The target is a D-alanyl-D-alanine dipeptidase from a BD1-7 clade bacterium, and the sequence used may be just one domain of it. The site of interest is a patch of helices and loops, carrying both charged and nonpolar side chains, formed by the N-terminal third of the chain.

Target sequence: MPNKTTLTNLQSRFINVEDALNHVVIDVKYAGTDNFIGDPIDGYLASKVYLTPEAVKALESVETRALNTGYRLKIYDGYRPQRAVDHFIRWANDAADIRQQARFYPTLSKQALFEKGYLFEHSSHSRGSTLDLTLVDSSAPENELDMGTEFDFFDETSHTHNASITTQHAKNRQLLVDIMAASGFINAPVEWWHFTLANEPFTNTYFNWDIC

The binder is a helical minibinder of 94 residues.

Starting sequence: RRTAREIAAAMEEDLALIVEEGRDDPEEAVSILEFRLELLQRRADQPRLTPEERERVRRRAEVLVSALESLPDPGPRGRAVADQARALVRRLGR

Backbone model:
Amino acid sequence: MPNKTTLTNLQSRFINVEDALNHVVIDVKYAGTDNFIGDPIDGYLASKVYLTPEAVKALESVETRALNTGYRLKIYDGYRPQRAVDHFIRWANDAADIRQQARFYPTLSKQALFEKGYLFEHSSHSRGSTLDLTLVDSSAPENELDMGTEFDFFDETSHTHNASITTQHAKNRQLLVDIMAASGFINAPVEWWHFTLANEPFTNTYFNWDIC
Amino acid sequence: RRTAREIAAAMEEDLALIVEEGRDDPEEAVSILEFRLELLQRRADQPRLTPEERERVRRRAEVLVSALESLPDPGPRGRAVADQARALVRRLGR
Repeated sequence: MPNKTTLTNLQSRFINVEDALNHVVIDVKYAGTDNFIGDPIDGYLASKVYLTPEAVKALESVETRALNTGYRLKIYDGYRPQRAVDHFIRWANDAADIRQQARFYPTLSKQALFEKGYLFEHSSHSRGSTLDLTLVDSSAPENELDMGTEFDFFDETSHTHNASITTQHAKNRQLLVDIMAASGFINAPVEWWHFTLANEPFTNTYFNWDIC
Repeated sequence: RRTAREIAAAMEEDLALIVEEGRDDPEEAVSILEFRLELLQRRADQPRLTPEERERVRRRAEVLVSALESLPDPGPRGRAVADQARALVRRLGR
């Protein structure tokens, strides 16, 4: 592992998205309690979103396209420290902690979250070019585009192309997919909100610096 | 929603770390700061830049100039990047 100087340098290689995007809305769920665990997650010491420079460059084009269609980006997560992923694992092994099950995974055991590809022991988010986002009305950013399920609702109805969602929900998800794909982001099929830059600069590194 | 002042202050903190690392690796520090300048230049080149957006980019460019001027050994590339950053500040102050 790099020393403190190298770790600081690696963080400096990442870009705070608010430094690059003029219209982005930030709602870092893992820095607070409004998430599938119900506690602030290890490694989220500030409500900030960092991404690799390559992902930020692509995301600038996404922002322009979203604005041209009447929307702003709302980002729930970007770079996720490996210790945050380790926190998810410890939580999953605590069978008694089901505080958030009714809201976020009502039909699944915690083990099923890993088996069905919602959670991983090593997350693409920790490689620095993956983000979770939605679209909000550019003139009224409290109004999220209705995607049919909320962020981190771990269920088949959150699969991007789920057959049971309404036609309007499918159109809304497709709009997000199209906007992101035009700038080189690939959607994860099991989570409508999850996108990774196709040409990631770090394909085998899972970073572990704290977001401060 | 963060104000332009708050965003500039947060950027100052991040760039101070880059300048500190530049004591040991000035080429890497210059490369990082050059990437940030390129992002600001693209923001400045957007058509129909609003006065608020213009001011945000200008303030960030000023922070970047200060970071580049604080590098102890920027070399010819670092000096060229600083010149470009100062030009951006002037352009946006018109």

Every structure and binding outcome here comes from computer prediction, with nothing measured in the laboratory. Each variant is built on and compared with the baseline, the best design so far. The first baseline is the starting design, which the prediction cannot place reliably on the target.

## Variant 1: Leu39Arg + Arg60Asp

Leu39Arg + Arg60Asp appears to impair predicted binding to the target. The pair puts a positive charge in place of a nonpolar side chain in the binder's second helix and reverses a charge in its third. Neither design has a dependable position on the target, so contacts cannot explain the decline or assign it to either change. Both are dropped.

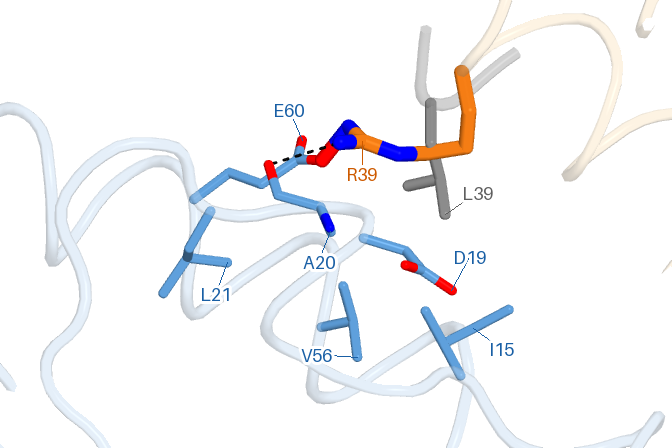
Leu39Arg, with the old side chain in gray, the new one in orange and target residues, including Ile15, Val56 and Glu60, in blue. Dashes in these pictures mark polar contacts in a single prediction; some don't hold up in repeat predictions, and the text doesn't count them.

## Variant 2: Arg60Met

In the presence of Arg60Met, predicted binding appears diminished. Methionine keeps much of arginine's length but loses its charge and its ability to donate hydrogen bonds. Those properties may matter here, though placement remains too uncertain to identify a partner. The binder keeps Arg60.

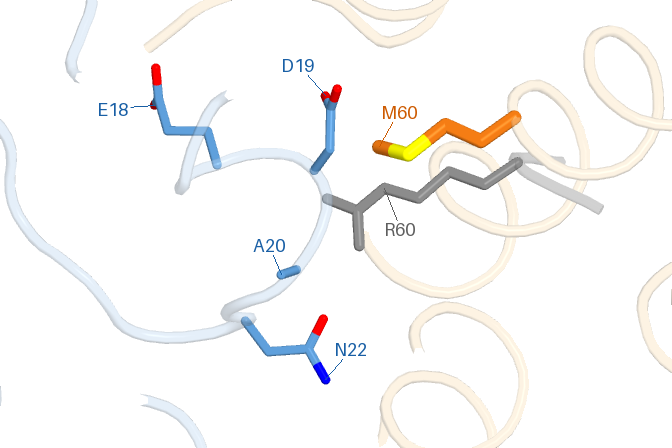
Arg60Met, shown with target residues Glu18, Asp19, Ala20 and Asn22.

## Variant 3: Leu39Phe

Bearing the Leu39Phe substitution, the binder is predicted to bind the target less strongly. This second-helix position stays nonpolar but takes on a larger, rigid ring. Shape may therefore count as well as hydrophobicity, although there are no trustworthy contacts to confirm it. Leu39 stays.

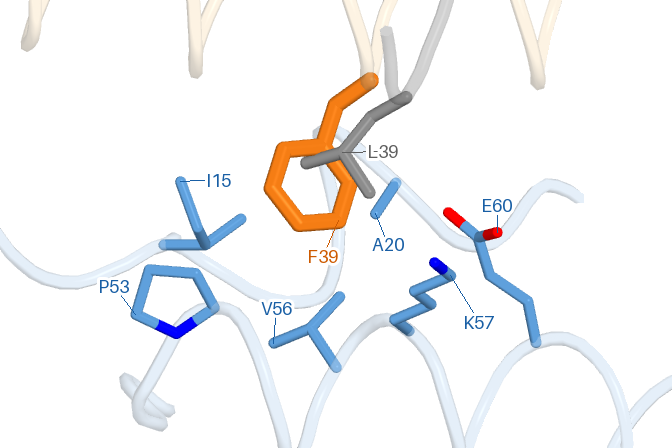
Leu39Phe, shown with target residues Ile15, Pro53, Val56, Lys57 and Glu60.

## Variant 4: Arg2Ile + Glu53Asp

Arg2Ile + Glu53Asp appears to weaken modelled binding. One change removes a positive charge from the binder's N-terminal loop, and the other shortens an acidic side chain in the third helix. The binder still finds no settled position, and the two effects cannot be separated. Neither change is kept.

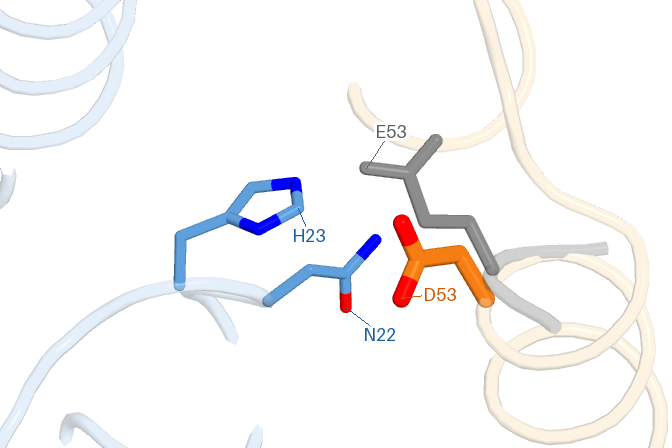
Glu53Asp, shown with target residues Asn22 and His23.

## Variant 5: Arg2Tyr

With Arg2Tyr present, predicted binding appears reduced. Tyrosine offers the N-terminal loop an aromatic ring and a hydroxyl group in exchange for a flexible, charged side chain. No reliable interface emerges to explain the result, and the baseline stands.

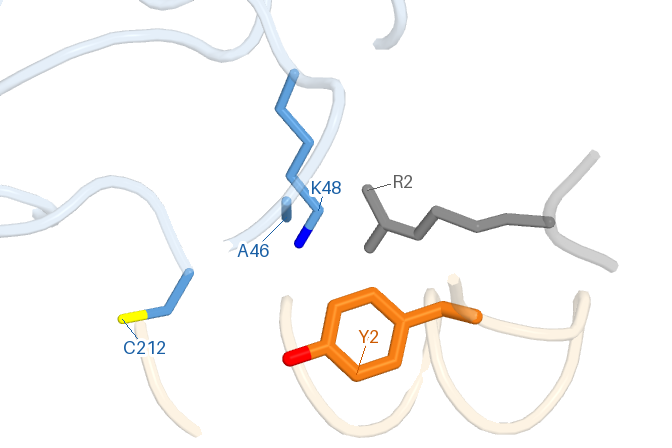
Arg2Tyr, with the old binder laid onto the new pose, shown with target residues Ala46, Lys48 and Cys212.

## Variant 6: Glu21Gln

Carrying Glu21Gln, the binder is expected to bind less strongly. Glutamine is nearly the same size and shape as glutamate, so the main difference at this first-helix position is the missing negative charge. That suggests the charge is useful, though the uncertain placement cannot show how. Glu21 is retained.

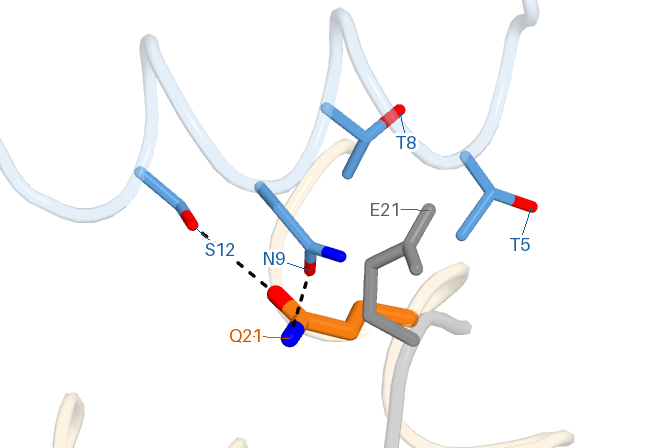
Glu21Gln, shown with target residues Thr5, Thr8, Asn9 and Ser12.

## Variant 7: Arg2Phe

Arg2Phe appears to impair computed binding, again with no dependable placement. Isoleucine, tyrosine and phenylalanine all remove the charge at binder position 2, and all occur in poorer variants, although isoleucine comes with a second change. A preference for a charged side chain is a reasonable inference, and Arg2 stays.

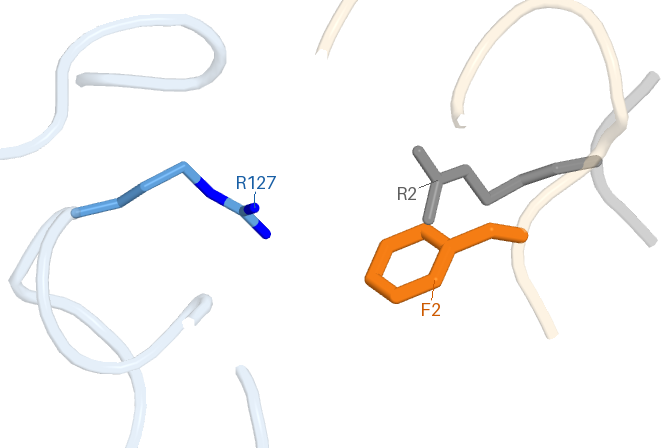
Arg2Phe, with the old binder laid onto the new pose, shown with target residue Arg127.

## Variant 8: Arg42Thr + Arg43Gln

In the presence of Arg42Thr + Arg43Gln, predicted binding appears greatly enhanced. The binder now takes up a well-defined position on the target. In its second helix, Thr42 hydrogen-bonds to the target's Lys57 and rests against the target's Glu60. The binder's Gln43 hydrogen-bonds to the target backbone at Asp19 and Ala20, and also lies against Ala20.

Two long, positively charged side chains have become shorter, neutral, polar ones. These plausibly let the helix sit closer and avoid repulsion from the target's Lys57. The old arginines have no reliable contacts for comparison, and neither change is tested alone, so the credit belongs to the pair. Both enter the new baseline.

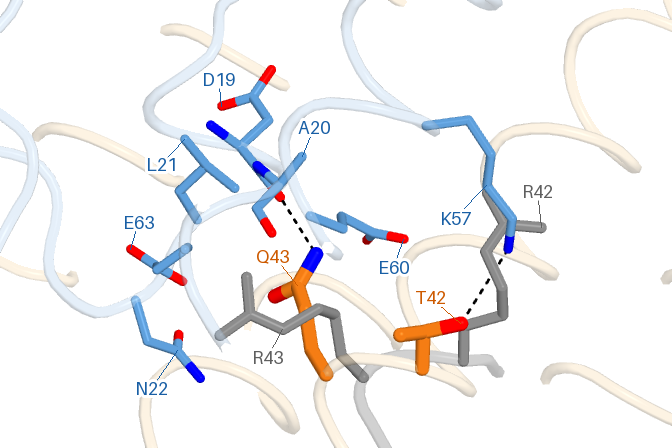
Arg42Thr + Arg43Gln, shown with target residues Asp19, Ala20, Asn22, Lys57 and Glu60.

## Variant 9: Gln46Glu

Bearing the Gln46Glu substitution, the binder is predicted to bind the target more strongly. In the loop after the second helix, Gln46 hydrogen-bonds to the target's Asn22. Glu46 keeps that bond, adds one to the target's His23 and nestles against that histidine. The binder's Gln43 also gains contact with Asn22, including a hydrogen bond from its own backbone.

There are costs. The new charge lies near the target's similarly charged Glu63, binder residues Leu39 and Thr42 lose their contacts with the target's Lys57, and the binder's Glu21 loses a salt bridge to the target's Arg13. A carboxylate is a strong hydrogen-bond acceptor, and the firmer hold on the Asn22 and His23 loop seems to outweigh these losses. Glu46 joins the baseline.

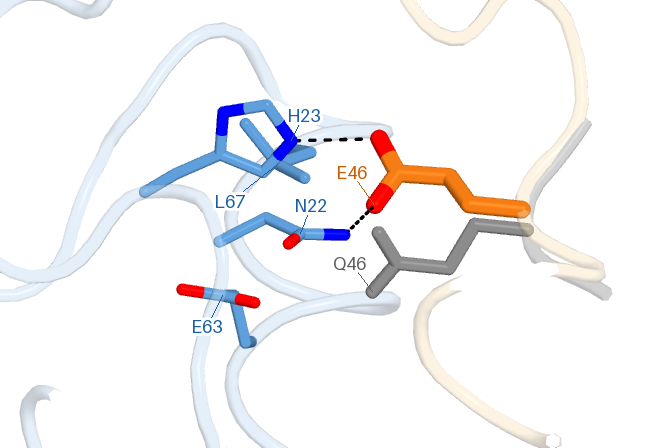
Gln46Glu, shown with target residues Asn22, His23 and Glu63.

## Variant 10: Glu21His

Glu21His appears to impair predicted binding severely. The binder's Glu21 hydrogen-bonds to the target's Ser12, whereas His21 only leans against the target's Asn9. The disturbance reaches the other end of the interface: the binder's Gln43 loses its hydrogen bonds to the target's Asp19 and Asn22, and Glu46 loses its bond to Asn22. A new bond from the binder's Arg60 to Asn22 does not compensate.

Like glutamine earlier, histidine lacks the negative charge. A carboxylate beside the target's Ser12 and Arg13 may help hold the whole binder in register. The baseline keeps Glu21.

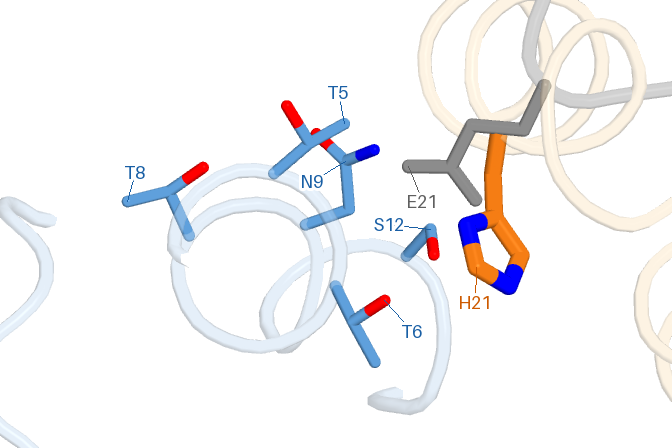
Glu21His, shown with target residues Thr5, Thr8, Asn9 and Ser12.

## Variant 11: Asp14Arg + Glu53Thr

With Asp14Arg + Glu53Thr present, modelled binding appears sharply diminished. In the first helix, Asp14 touches and hydrogen-bonds to the target's Tyr50, despite lying near the target's acidic Asp19. Arg14 removes that like-charge pairing and still touches Tyr50, but loses the hydrogen bond. In the third helix, Glu53 hydrogen-bonds to the target's His23, while the shorter Thr53 simply rests on the target's Asn22. The binder's Glu21 also picks up contact with the target's Asn9.

The lost hydrogen bonds may cost more than the relief of repulsion gains, but the blame cannot be divided between the changes. Both are discarded.

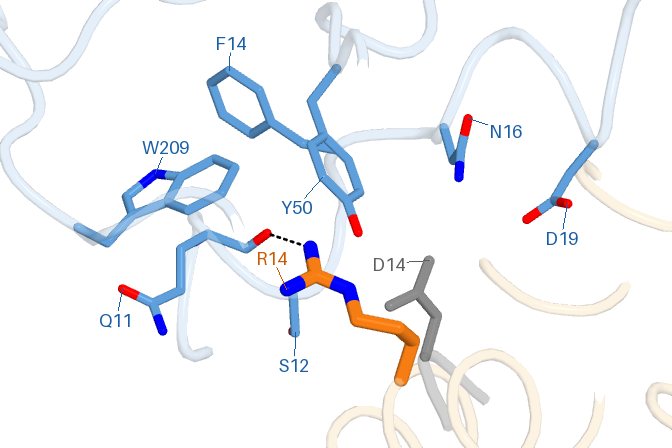
Asp14Arg, shown with target residues Gln11, Asn16, Asp19 and Tyr50.

## Variant 12: Ala10Ser

Carrying Ala10Ser, the binder is predicted to bind far more strongly. Ala10, in the first helix, has no consistent contact with the target. Serine adds just a hydroxyl group, which forms a hydrogen bond to the target's Lys48. The likely benefit is a new polar anchor that needs almost no extra room, so the surrounding interface can stay as it is. Ser10 is carried into the baseline.

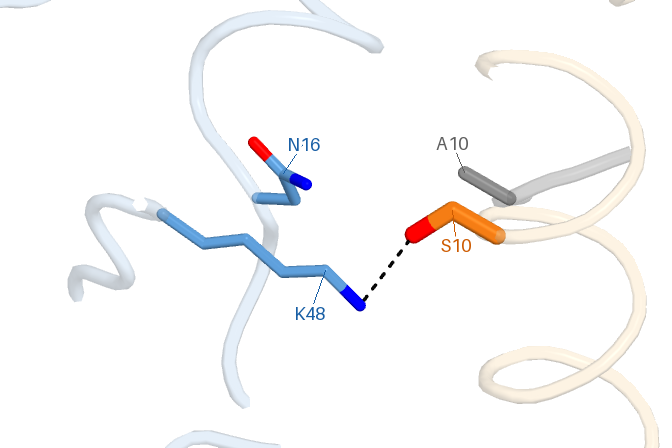
Ala10Ser, shown with target residues Asn16 and Lys48.

## Variant 13: Asp24Glu

Asp24Glu appears to have essentially no effect on predicted binding. Asp24, at the end of the first helix, makes no lasting contact with the target. The longer Glu24 reaches the target's Lys4, but touches it without forming a salt bridge. Such a peripheral contact probably adds little, and the baseline keeps Asp24.

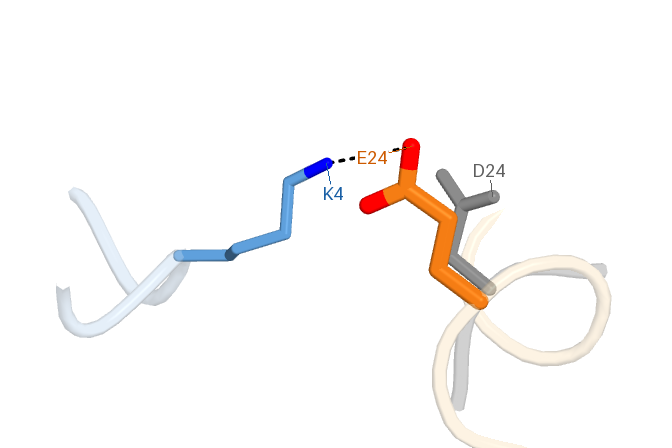
Asp24Glu, shown with target residue Lys4.

## Variant 14: Ile32Met

In the presence of Ile32Met, computed binding appears largely unaffected. Ile32, in the second helix, lies against the target's Arg13, and the longer Met32 touches the target's Ser12 as well. Elsewhere, the binder's Asp14 gains a hydrogen bond to the target's Gln11, and its Leu17 meets the target's Asn9. These additions bring no clear advantage, suggesting that either nonpolar side chain serves here. Ile32 remains.

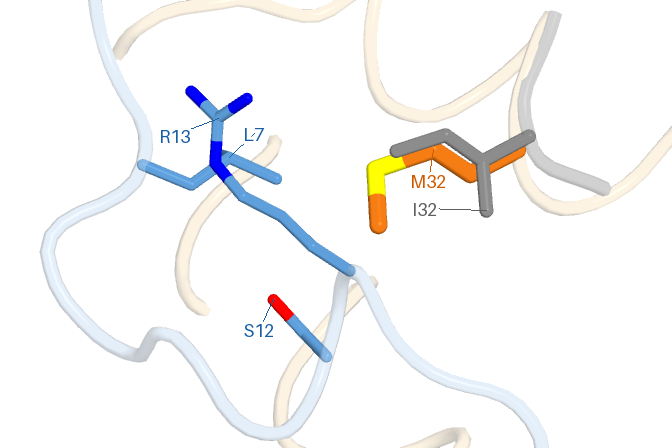
Ile32Met, shown with target residues Leu7, Ser12 and Arg13.

## Variant 15: Asp25Glu + Arg36Thr

Bearing Asp25Glu + Arg36Thr, the binder is expected to bind much less strongly. It can no longer be placed reliably on the target. In the baseline, the loop residue Asp25 only grazes the target's Thr5, while Arg36 in the second helix hydrogen-bonds to the target backbone at Phe14 and lies along the target's Ile15. Threonine is probably too short to do the same. That makes Arg36Thr the likelier cause, though no variant isolates it. Neither change is adopted.

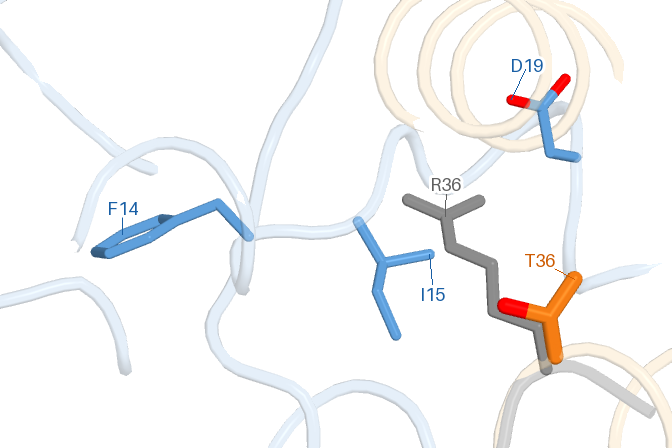
Arg36Thr, with the variant laid onto the earlier design's pose, shown with target residues Phe14, Ile15 and Asp19.

## Variant 16: Glu53Ile

Glu53Ile appears to leave predicted binding about the same. In this baseline, Glu53 merely brushes the target's His23, and Ile53 rests on the target's Asn22 instead. One modest contact seems to replace another. This tolerance hints that Asp14Arg does most of the damage in variant 11, although that variant has a different baseline and a different residue at position 53. Glu53 stays.

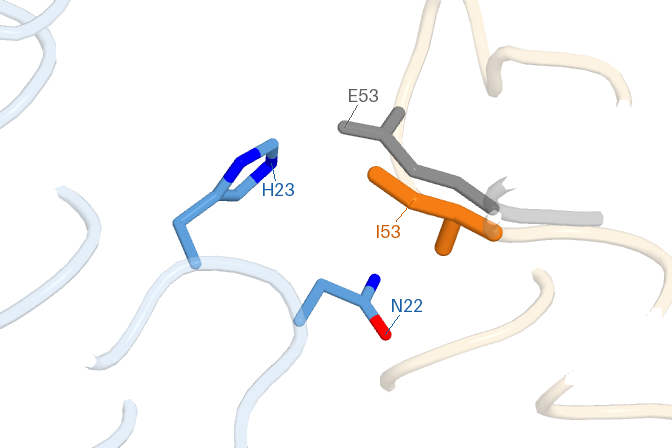
Glu53Ile, shown with target residues Asn22 and His23.

## The resulting design

The best design is variant 12, which carries Ala10Ser + Arg42Thr + Arg43Gln + Gln46Glu. It has a well-defined modelled interface and is predicted to bind far better than the starting design.

Final sequence: RRTAREIAASMEEDLALIVEEGRDDPEEAVSILEFRLELLQTQADEPRLTPEERERVRRRAEVLVSALESLPDPGPRGRAVADQARALVRRLGR

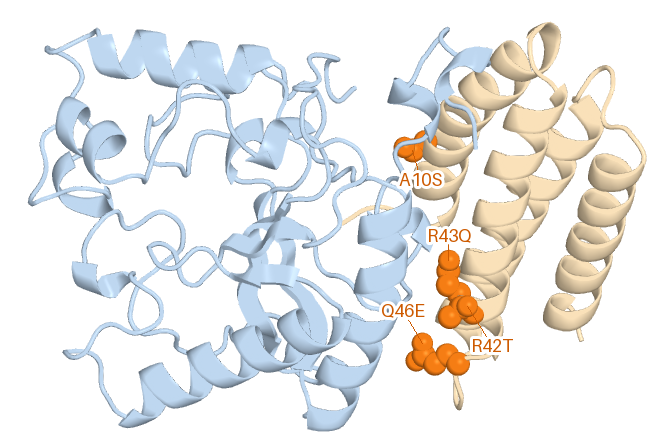
The whole final complex, with the target in pale blue, the binder in pale orange and the side chains that differ from the start as orange spheres.

## What this target wants from a binder

The predictions favor a nonpolar center surrounded by well-placed polar side chains. In the center, the binder's Phe35 and Leu39 cover the target's Ile15. Phe35 also meets the target's Pro53 and Lys57, and Leu39 the target's Val56 and Glu60. Nearby, binder position 32 accepts isoleucine or methionine against the target's Arg13.

Along the binder's first helix, the favored residues are a small hydroxyl-bearing Ser10 for the target's Lys48, a hydrogen-bonding Asp14 for its Tyr50, and an acidic Glu21 for its Ser12 and Arg13. In the final model, the binder's Glu21 and Glu28 both form salt bridges with Arg13. At the other end, the neutral pair Thr42 and Gln43, followed by an acidic Glu46, engages the target's Glu60 and its stretch from Asp19 to His23.

Several binder arginines supply reach. Arg36, Arg56 and Arg60 hydrogen-bond to the target backbone at Phe14, Asn22 and Glu18 respectively, and Arg2 forms a salt bridge with the target's Glu18. These contacts offer a plausible explanation, in hindsight, for the poorer early variants at positions 2 and 60.

The predictions argue against keeping arginines at both binder positions 42 and 43, removing the charge at 2, 21 or 60, or putting phenylalanine at 39. Asp14Arg and Arg36Thr are also suspect, though each is seen only alongside another change. The extra contacts gained at positions 24, 32 and 53 make little predicted difference, whereas the favored changes all come with new hydrogen bonds to the target.